# Minibinder substitutions against a bacterial C_GCAxxG_C_C family protein

Target sequence: MESKIREAVDKKISGKYNCAQAVACSYADVVQSDEDALYNAAAAFGAGMGCMEGTCGAIVGAGIVLGLKYKDKARAMKALKQVLLAFKQRNGCTICKQLKGLETKKVVRECNDCVADAAEFLENVLTAE

Starting binder: GLEEEELKEGVRNQLLELVIAYMGTGEFDFDKIFDFVYNMSEIKYLLKRLKMDEKEKRRFVKRNVKEIIRELKK

Here is the predicted structure of the unmutated complex.
Amino acid sequence: MESKIREAVDKKISGKYNCAQAVACSYADVVQSDEDALYNAAAAFGAGMGCMEGTCGAIVGAGIVLGLKYKDKARAMKALKQVLLAFKQRNGCTICKQLKGLETKKVVRECNDCVADAAEFLENVLTAE
Amino acid sequence: GLEEEELKEGVRNQLLELVIAYMGTGEFDFDKIFDFVYNMSEIKYLLKRLKMDEKEKRRFVKRNVKEIIRELKK
């Protein structure tokens, strides 16, 4: 599988895609799905589900990819858990407001880097199987 | 050019998302919303690519944030 990490980051940088859309849409070929369908499926998960309280959208986007790739709930959930735990181990948190430093005033991980991390961990899971 | 207009649209789209998210925390003060979005890395990254000086960048963002807040309060 050709790596899509740069493509996902470029989508996020363009401003046309949120974190979830950037990750999910970059794997349209991998899951044999229409990019517009992925764009809309992921849309609501940007910026911590529209209030920064939610899980990083890039991780949610990875979950959309895994669901469509495996078409098996148990397998997709197990795979996404690995992405989430790897992300947490690298960054210390997974919640949007913590990553952005909303309350602490100290950014933990920039959104573009979160997209890259989630895409990397997604690819690690996809290529291990 | 067309590239410049696409960059501006990217900024507007990112601002929309960030304003929605910040207001979703229960904070509606314009100055706080503006300071939050203006300092976000995704906004700074796009603004650096625009052919605007710092005064123009600040004004462009302020105008768009005000419009977004007005539309969201309808």

All structures here are computed rather than measured, so every effect on binding is a prediction.

## 1. p.Gly10Trp

With p.Gly10Trp, the design is predicted to bind better than the starting binder. Gly10, in the binder's first helix, only grazes target Ser14 and Gly15, whereas tryptophan rests against target Ile13 and Ser14, plausibly burying more nonpolar surface.

Nearby hydrogen bonds also shift: binder Asn13 moves from the backbone of target Gly15 to that of Ser14, binder Gln14 gains one to the target Lys12 backbone, and binder Glu17 loses its bond to target Asn18. This variant becomes the template, the design on which further substitutions are made and judged.

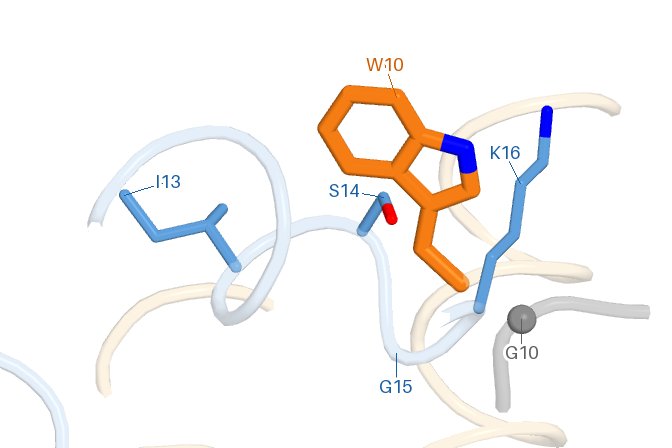
p.Gly10Trp beside target Ile13, Ser14 and Gly15, with the old side chain gray, the new one orange and target residues blue. Each close-up shows one of several predicted models, with close polar atoms joined by dashes; a bond that most other predictions lack is treated as absent in the text.

## 2. p.Glu17Asp

The p.Glu17Asp variant is predicted to bind better and becomes the template. Binder Glu17 forms a salt bridge with target Lys12 and lies against Asn18, while the shorter aspartate only skims target Gly15, Asn18 and Ala47. These contacts do not explain the gain.

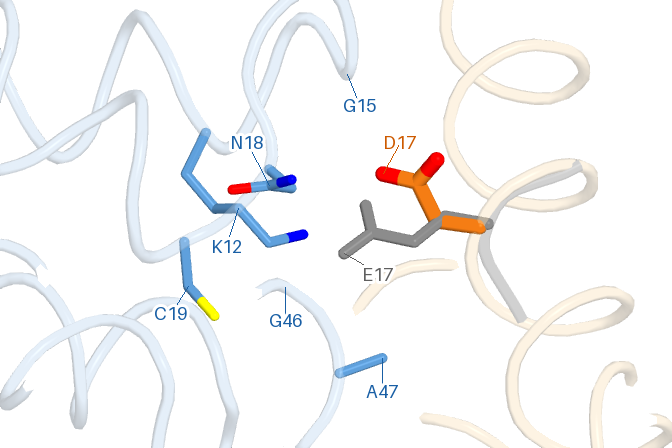
p.Glu17Asp near target Lys12, Gly15, Asn18 and Ala47.

## 3. p.Trp10Ile + p.Leu46Asp

Combining p.Trp10Ile + p.Leu46Asp gives a design predicted to bind far worse. In the template, binder Trp10 covers target Ile13 and Ser14, and Leu46, in the binder's third helix, brushes the same isoleucine. The variant cannot be reliably placed on the target, so its contacts are unknown. Losing the aromatic ring or putting a charge near a nonpolar side chain could each contribute.

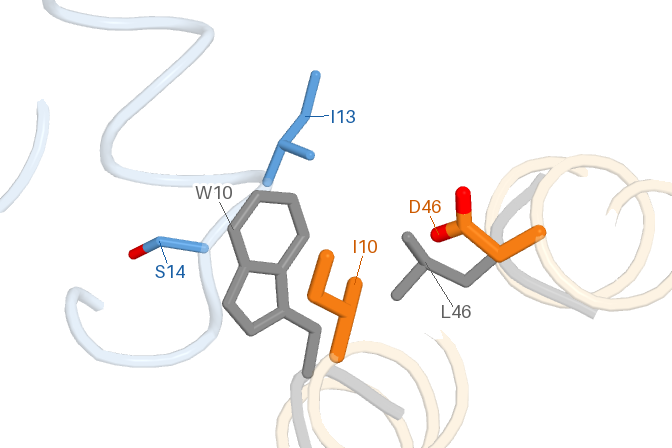
p.Trp10Ile + p.Leu46Asp with target Ile13 and Ser14.

## 4. p.Trp10Gly + p.Ala21Gly

The pair p.Trp10Gly + p.Ala21Gly is predicted to bind worse than the template. Binder Trp10 sits against target Ile13 and Ser14, and binder Ala21 against target Met52; the glycines leave only glancing contacts. Binder Asn13 also loses its hydrogen bond to target Ser14, although contacts form elsewhere. Reduced packing and a more flexible helix are plausible causes, but the two substitutions' shares cannot be separated here.

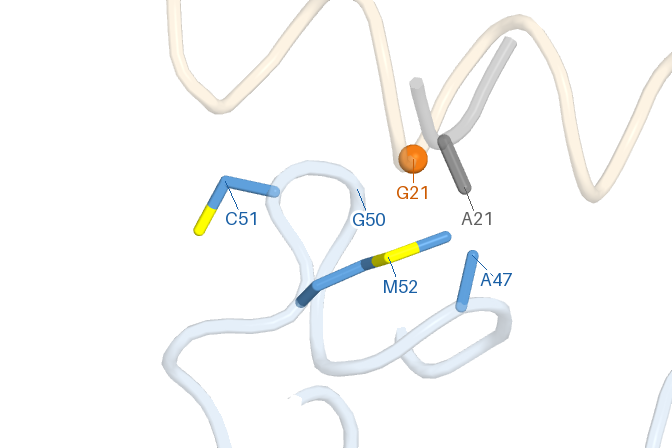
p.Ala21Gly facing target Ala47, Gly50, Cys51 and Met52.

## 5. p.Ile20Ala + p.Glu42Asp

With p.Ile20Ala + p.Glu42Asp, the design is predicted to bind much worse. Binder position 20 scarcely reaches target Gly50 with either side chain. In the binder's third helix, Asp42 gives up the salt bridge that Glu42 makes with target Lys100. It instead hydrogen-bonds to target Asn112 and the Cys111 backbone, close to the negative charge of target Glu110. Trading attraction for repulsion may explain the loss, though p.Ile20Ala could contribute.

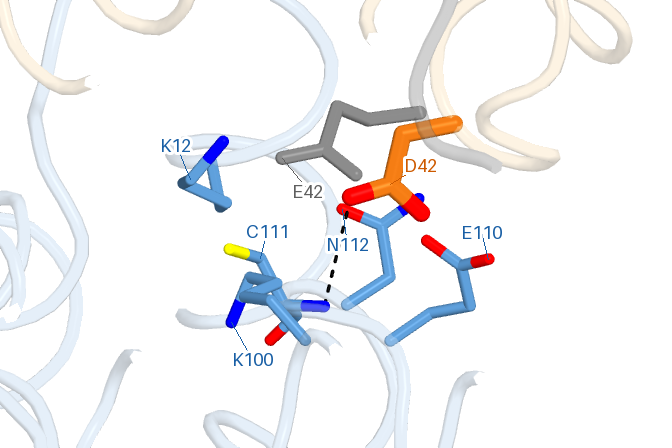
p.Glu42Asp among target Lys100, Glu110, Cys111 and Asn112.

## 6. p.Tyr45Gln

The p.Tyr45Gln variant is predicted to bind about as well as the template, which stays unchanged. In the binder's third helix, Tyr45 leans on target Ile13, whereas glutamine hydrogen-bonds to target Glu110 and Asn112. The polar contacts may roughly offset the lost packing.

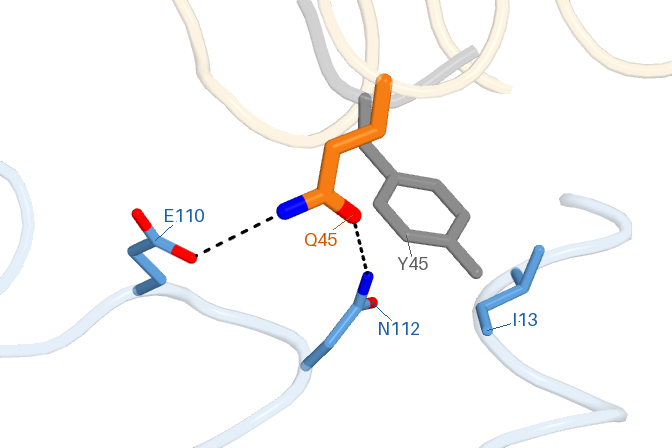
p.Tyr45Gln with target Ile13, Glu110 and Asn112.

## 7. p.Trp10Ala

A design carrying p.Trp10Ala is predicted to bind worse. Alanine keeps the contact with target Ser14 but loses the one with Ile13. This single substitution supports the idea that binder position 10 needs enough bulk to reach that nonpolar side chain.

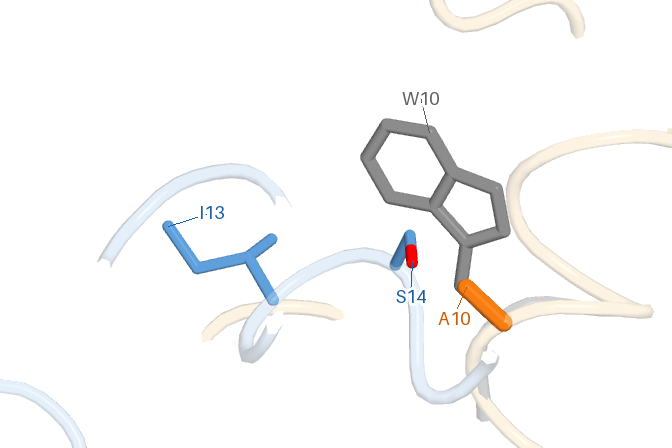
p.Trp10Ala beside target Ile13 and Ser14.

## 8. p.Asn13Lys

After p.Asn13Lys, the design is predicted to bind worse than the template. Both side chains lie against target Gly15, but only asparagine hydrogen-bonds to the target Ser14 backbone. Its short amide probably fits this stretch of main chain better than a long, flexible lysine.

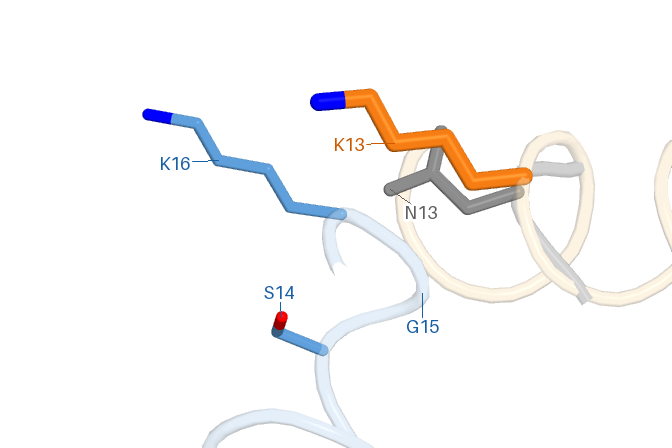
p.Asn13Lys near target Ser14, Gly15 and Lys16.

## 9. p.Glu42Ser

The substitution p.Glu42Ser yields a variant predicted to bind worse. The salt bridge from binder Glu42 to target Lys100 disappears, and the small, neutral serine finds no lasting partner. This suggests that the charge pair contributes to the interface.

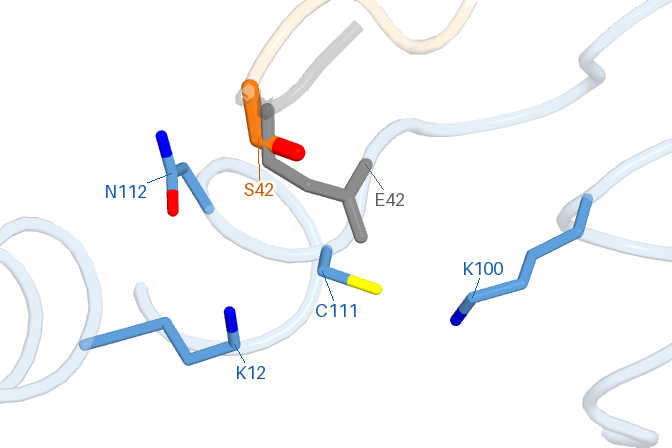
p.Glu42Ser with target Lys12, Lys100, Cys111 and Asn112.

## 10. p.Gln14Arg

The p.Gln14Arg variant is predicted to bind far worse. Binder Gln14 hydrogen-bonds to the backbones of target Lys12 and Ile13 and to the Lys12 side chain. Arginine keeps only the packing against target Gly15 and brings a positive charge near target Lys12. Binder Glu42 also switches its salt bridge from target Lys100 to Lys12. Lost hydrogen bonds and charge repulsion probably both matter.

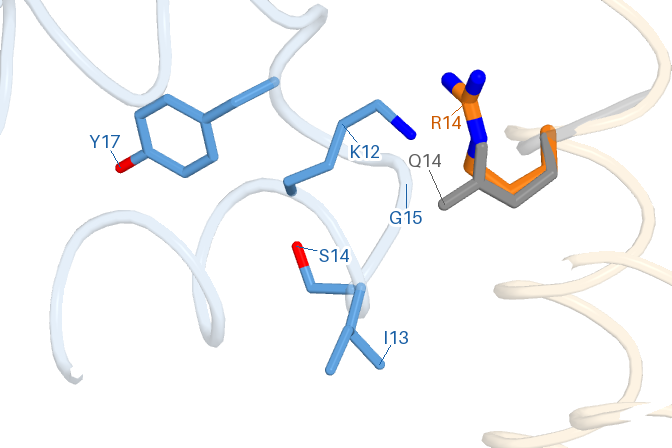
p.Gln14Arg alongside target Lys12, Ile13 and Gly15.

## 11. p.Met40Gln + p.Tyr45Gln

Together, p.Met40Gln + p.Tyr45Gln give a variant that is predicted to bind better, and both enter the template. Met40, in a binder loop, rests against target Lys100, which glutamine hardly reaches. Binder position 45 loses its packing with target Ile13 and here gains no steady partner.

The contacts do not account for the improvement. Since p.Tyr45Gln alone makes little difference, the gain may come from p.Met40Gln or from the combination.

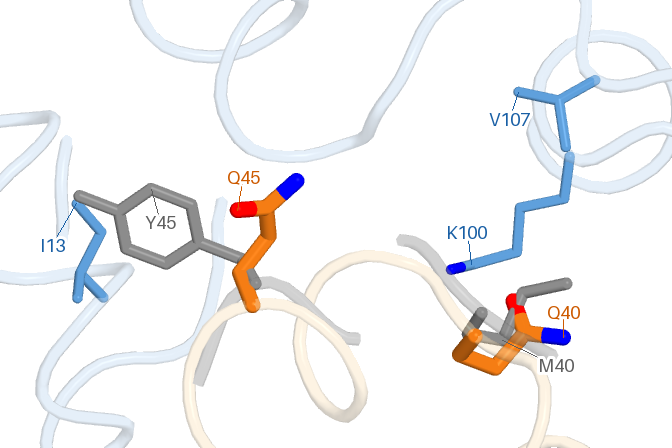
p.Met40Gln + p.Tyr45Gln with target Ile13, Lys100 and Val107.

## 12. p.Gly24Leu

With p.Gly24Leu, the design is predicted to bind much worse than the updated template. Gly24, in the binder's first helix, lightly touches target loop residues Gly50 and Cys51, and leucine presses against both. The added bulk may crowd the loop and keep the helix from settling closely.

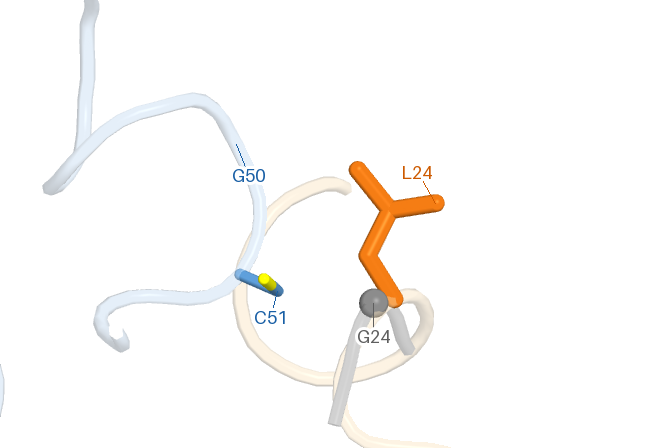
p.Gly24Leu opposite target Gly50 and Cys51.

## 13. p.Ile20Trp

Introducing p.Ile20Trp produces a design predicted to bind far worse. Tryptophan lies against target Gly50, which binder Ile20 only grazes. Meanwhile, binder Gln14 loses its packing with target Gly15, and binder Phe36 gains contact with target Lys100. The large ring may nudge the binder into a poorer fit.

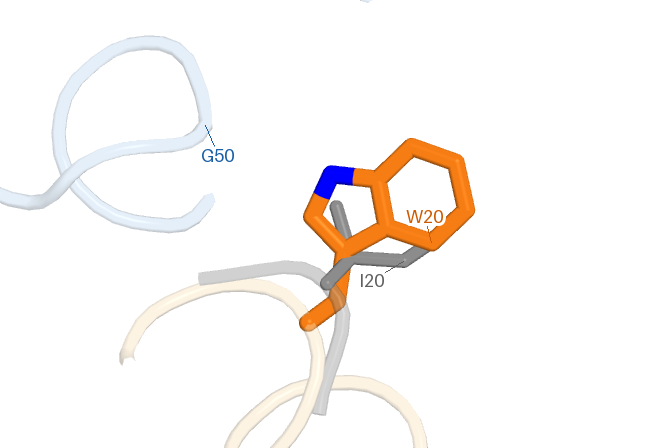
p.Ile20Trp next to target Gly50.

## 14. p.Ala21Pro + p.Phe36Glu

The variant p.Ala21Pro + p.Phe36Glu is predicted to bind much worse. Proline extends the contact at binder position 21 from target Met52 to Gly50 and Cys51, but it tends to distort helices. In the binder's second helix, Phe36 nestles against target Met52 and Leu102, a nonpolar pair that glutamate does not engage.

Binder Trp10 also trades its packing for a hydrogen bond to the target Ile13 backbone, and binder Asn13 loses its bond to target Ser14. Either substitution could be responsible.

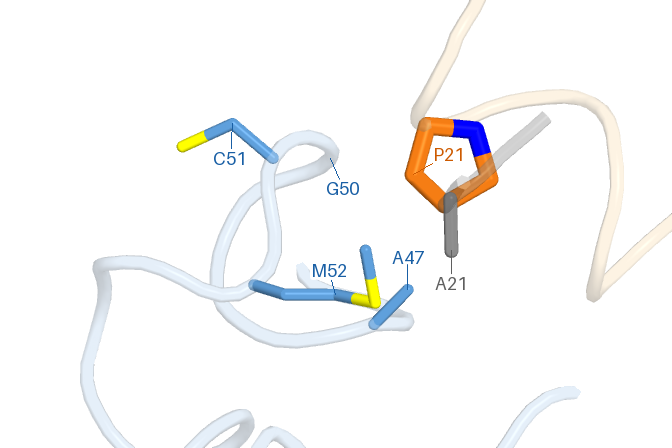
p.Ala21Pro by target Ala47, Gly50, Cys51 and Met52.

## 15. p.Glu9Gln + p.Ala21Gln

Carrying p.Glu9Gln + p.Ala21Gln, the design is predicted to bind far worse. Binder position 9 has no stable target contact before or after. Binder Gln21 reaches beyond alanine's partner, target Met52, to Ala47 and Lys100. Binder Thr25 gains contact with target Met52, while binder Phe36 loses target Leu102. Crowding at position 21 is a plausible cause, although neither substitution is tested alone.

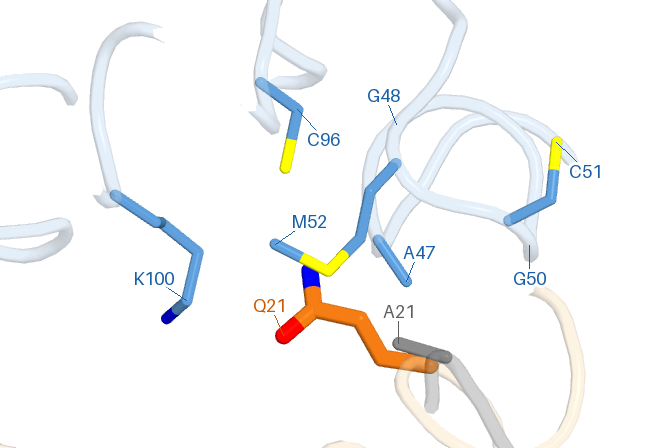
p.Ala21Gln amid target Ala47, Met52 and Lys100.

## 16. p.Glu42Gln

The p.Glu42Gln variant is predicted to bind much worse. Glutamine is similar in size to binder Glu42 but uncharged, and it rests against target Cys111 instead of pairing with target Lys100. Alongside the serine and aspartate variants, this suggests that the position needs both negative charge and reach.

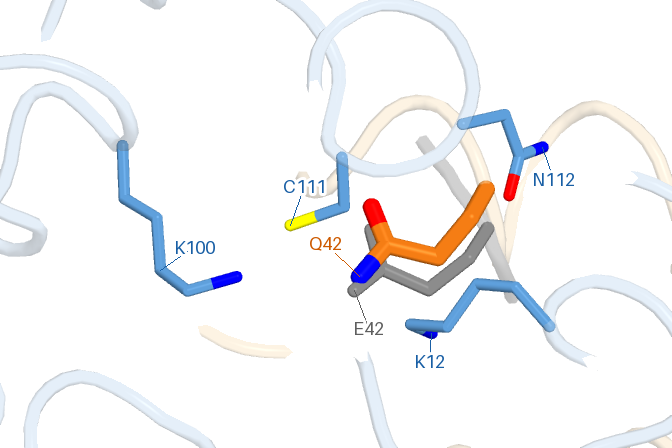
p.Glu42Gln near target Lys12, Lys100, Cys111 and Asn112.

## Final design

The best design is variant 11, carrying p.Gly10Trp + p.Glu17Asp + p.Met40Gln + p.Tyr45Gln. It is predicted to bind far better than the starting binder, and its interface is modeled with confidence.

Final sequence: GLEEEELKEWVRNQLLDLVIAYMGTGEFDFDKIFDFVYNQSEIKQLLKRLKMDEKEKRRFVKRNVKEIIRELKK

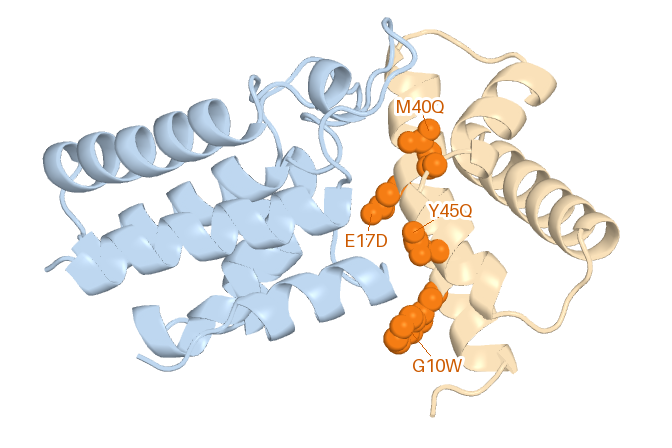
The final complex, with the target pale blue, the binder pale orange and side chains that differ from the start as orange spheres.

## What the predictions favor

Along target Lys12 to Gly15, the predictions favor a large aromatic side chain at binder position 10 and neutral amides, binder Asn13 and Gln14, that hydrogen-bond to the target backbone. At target Met52 and Leu102, the favored design offers a small Ala21 and aromatic Tyr22 and Phe36, although Tyr22 is never varied and the others change only in pairs. Target Lys100 is best matched by glutamate at binder position 42, with binder Ser41 resting against target Glu110. Binder Asp17 and the Gln40 and Gln45 pair are also favored, for reasons the contacts leave open.

The predictions argue against shrinking binder Trp10, placing positive charges at binder positions 13 or 14, or neutralizing binder Glu42. They also disfavor extra bulk at binder positions 20 and 24, and probably 21, where more contact with the target's Gly50 to Met52 loop accompanies much worse predicted binding.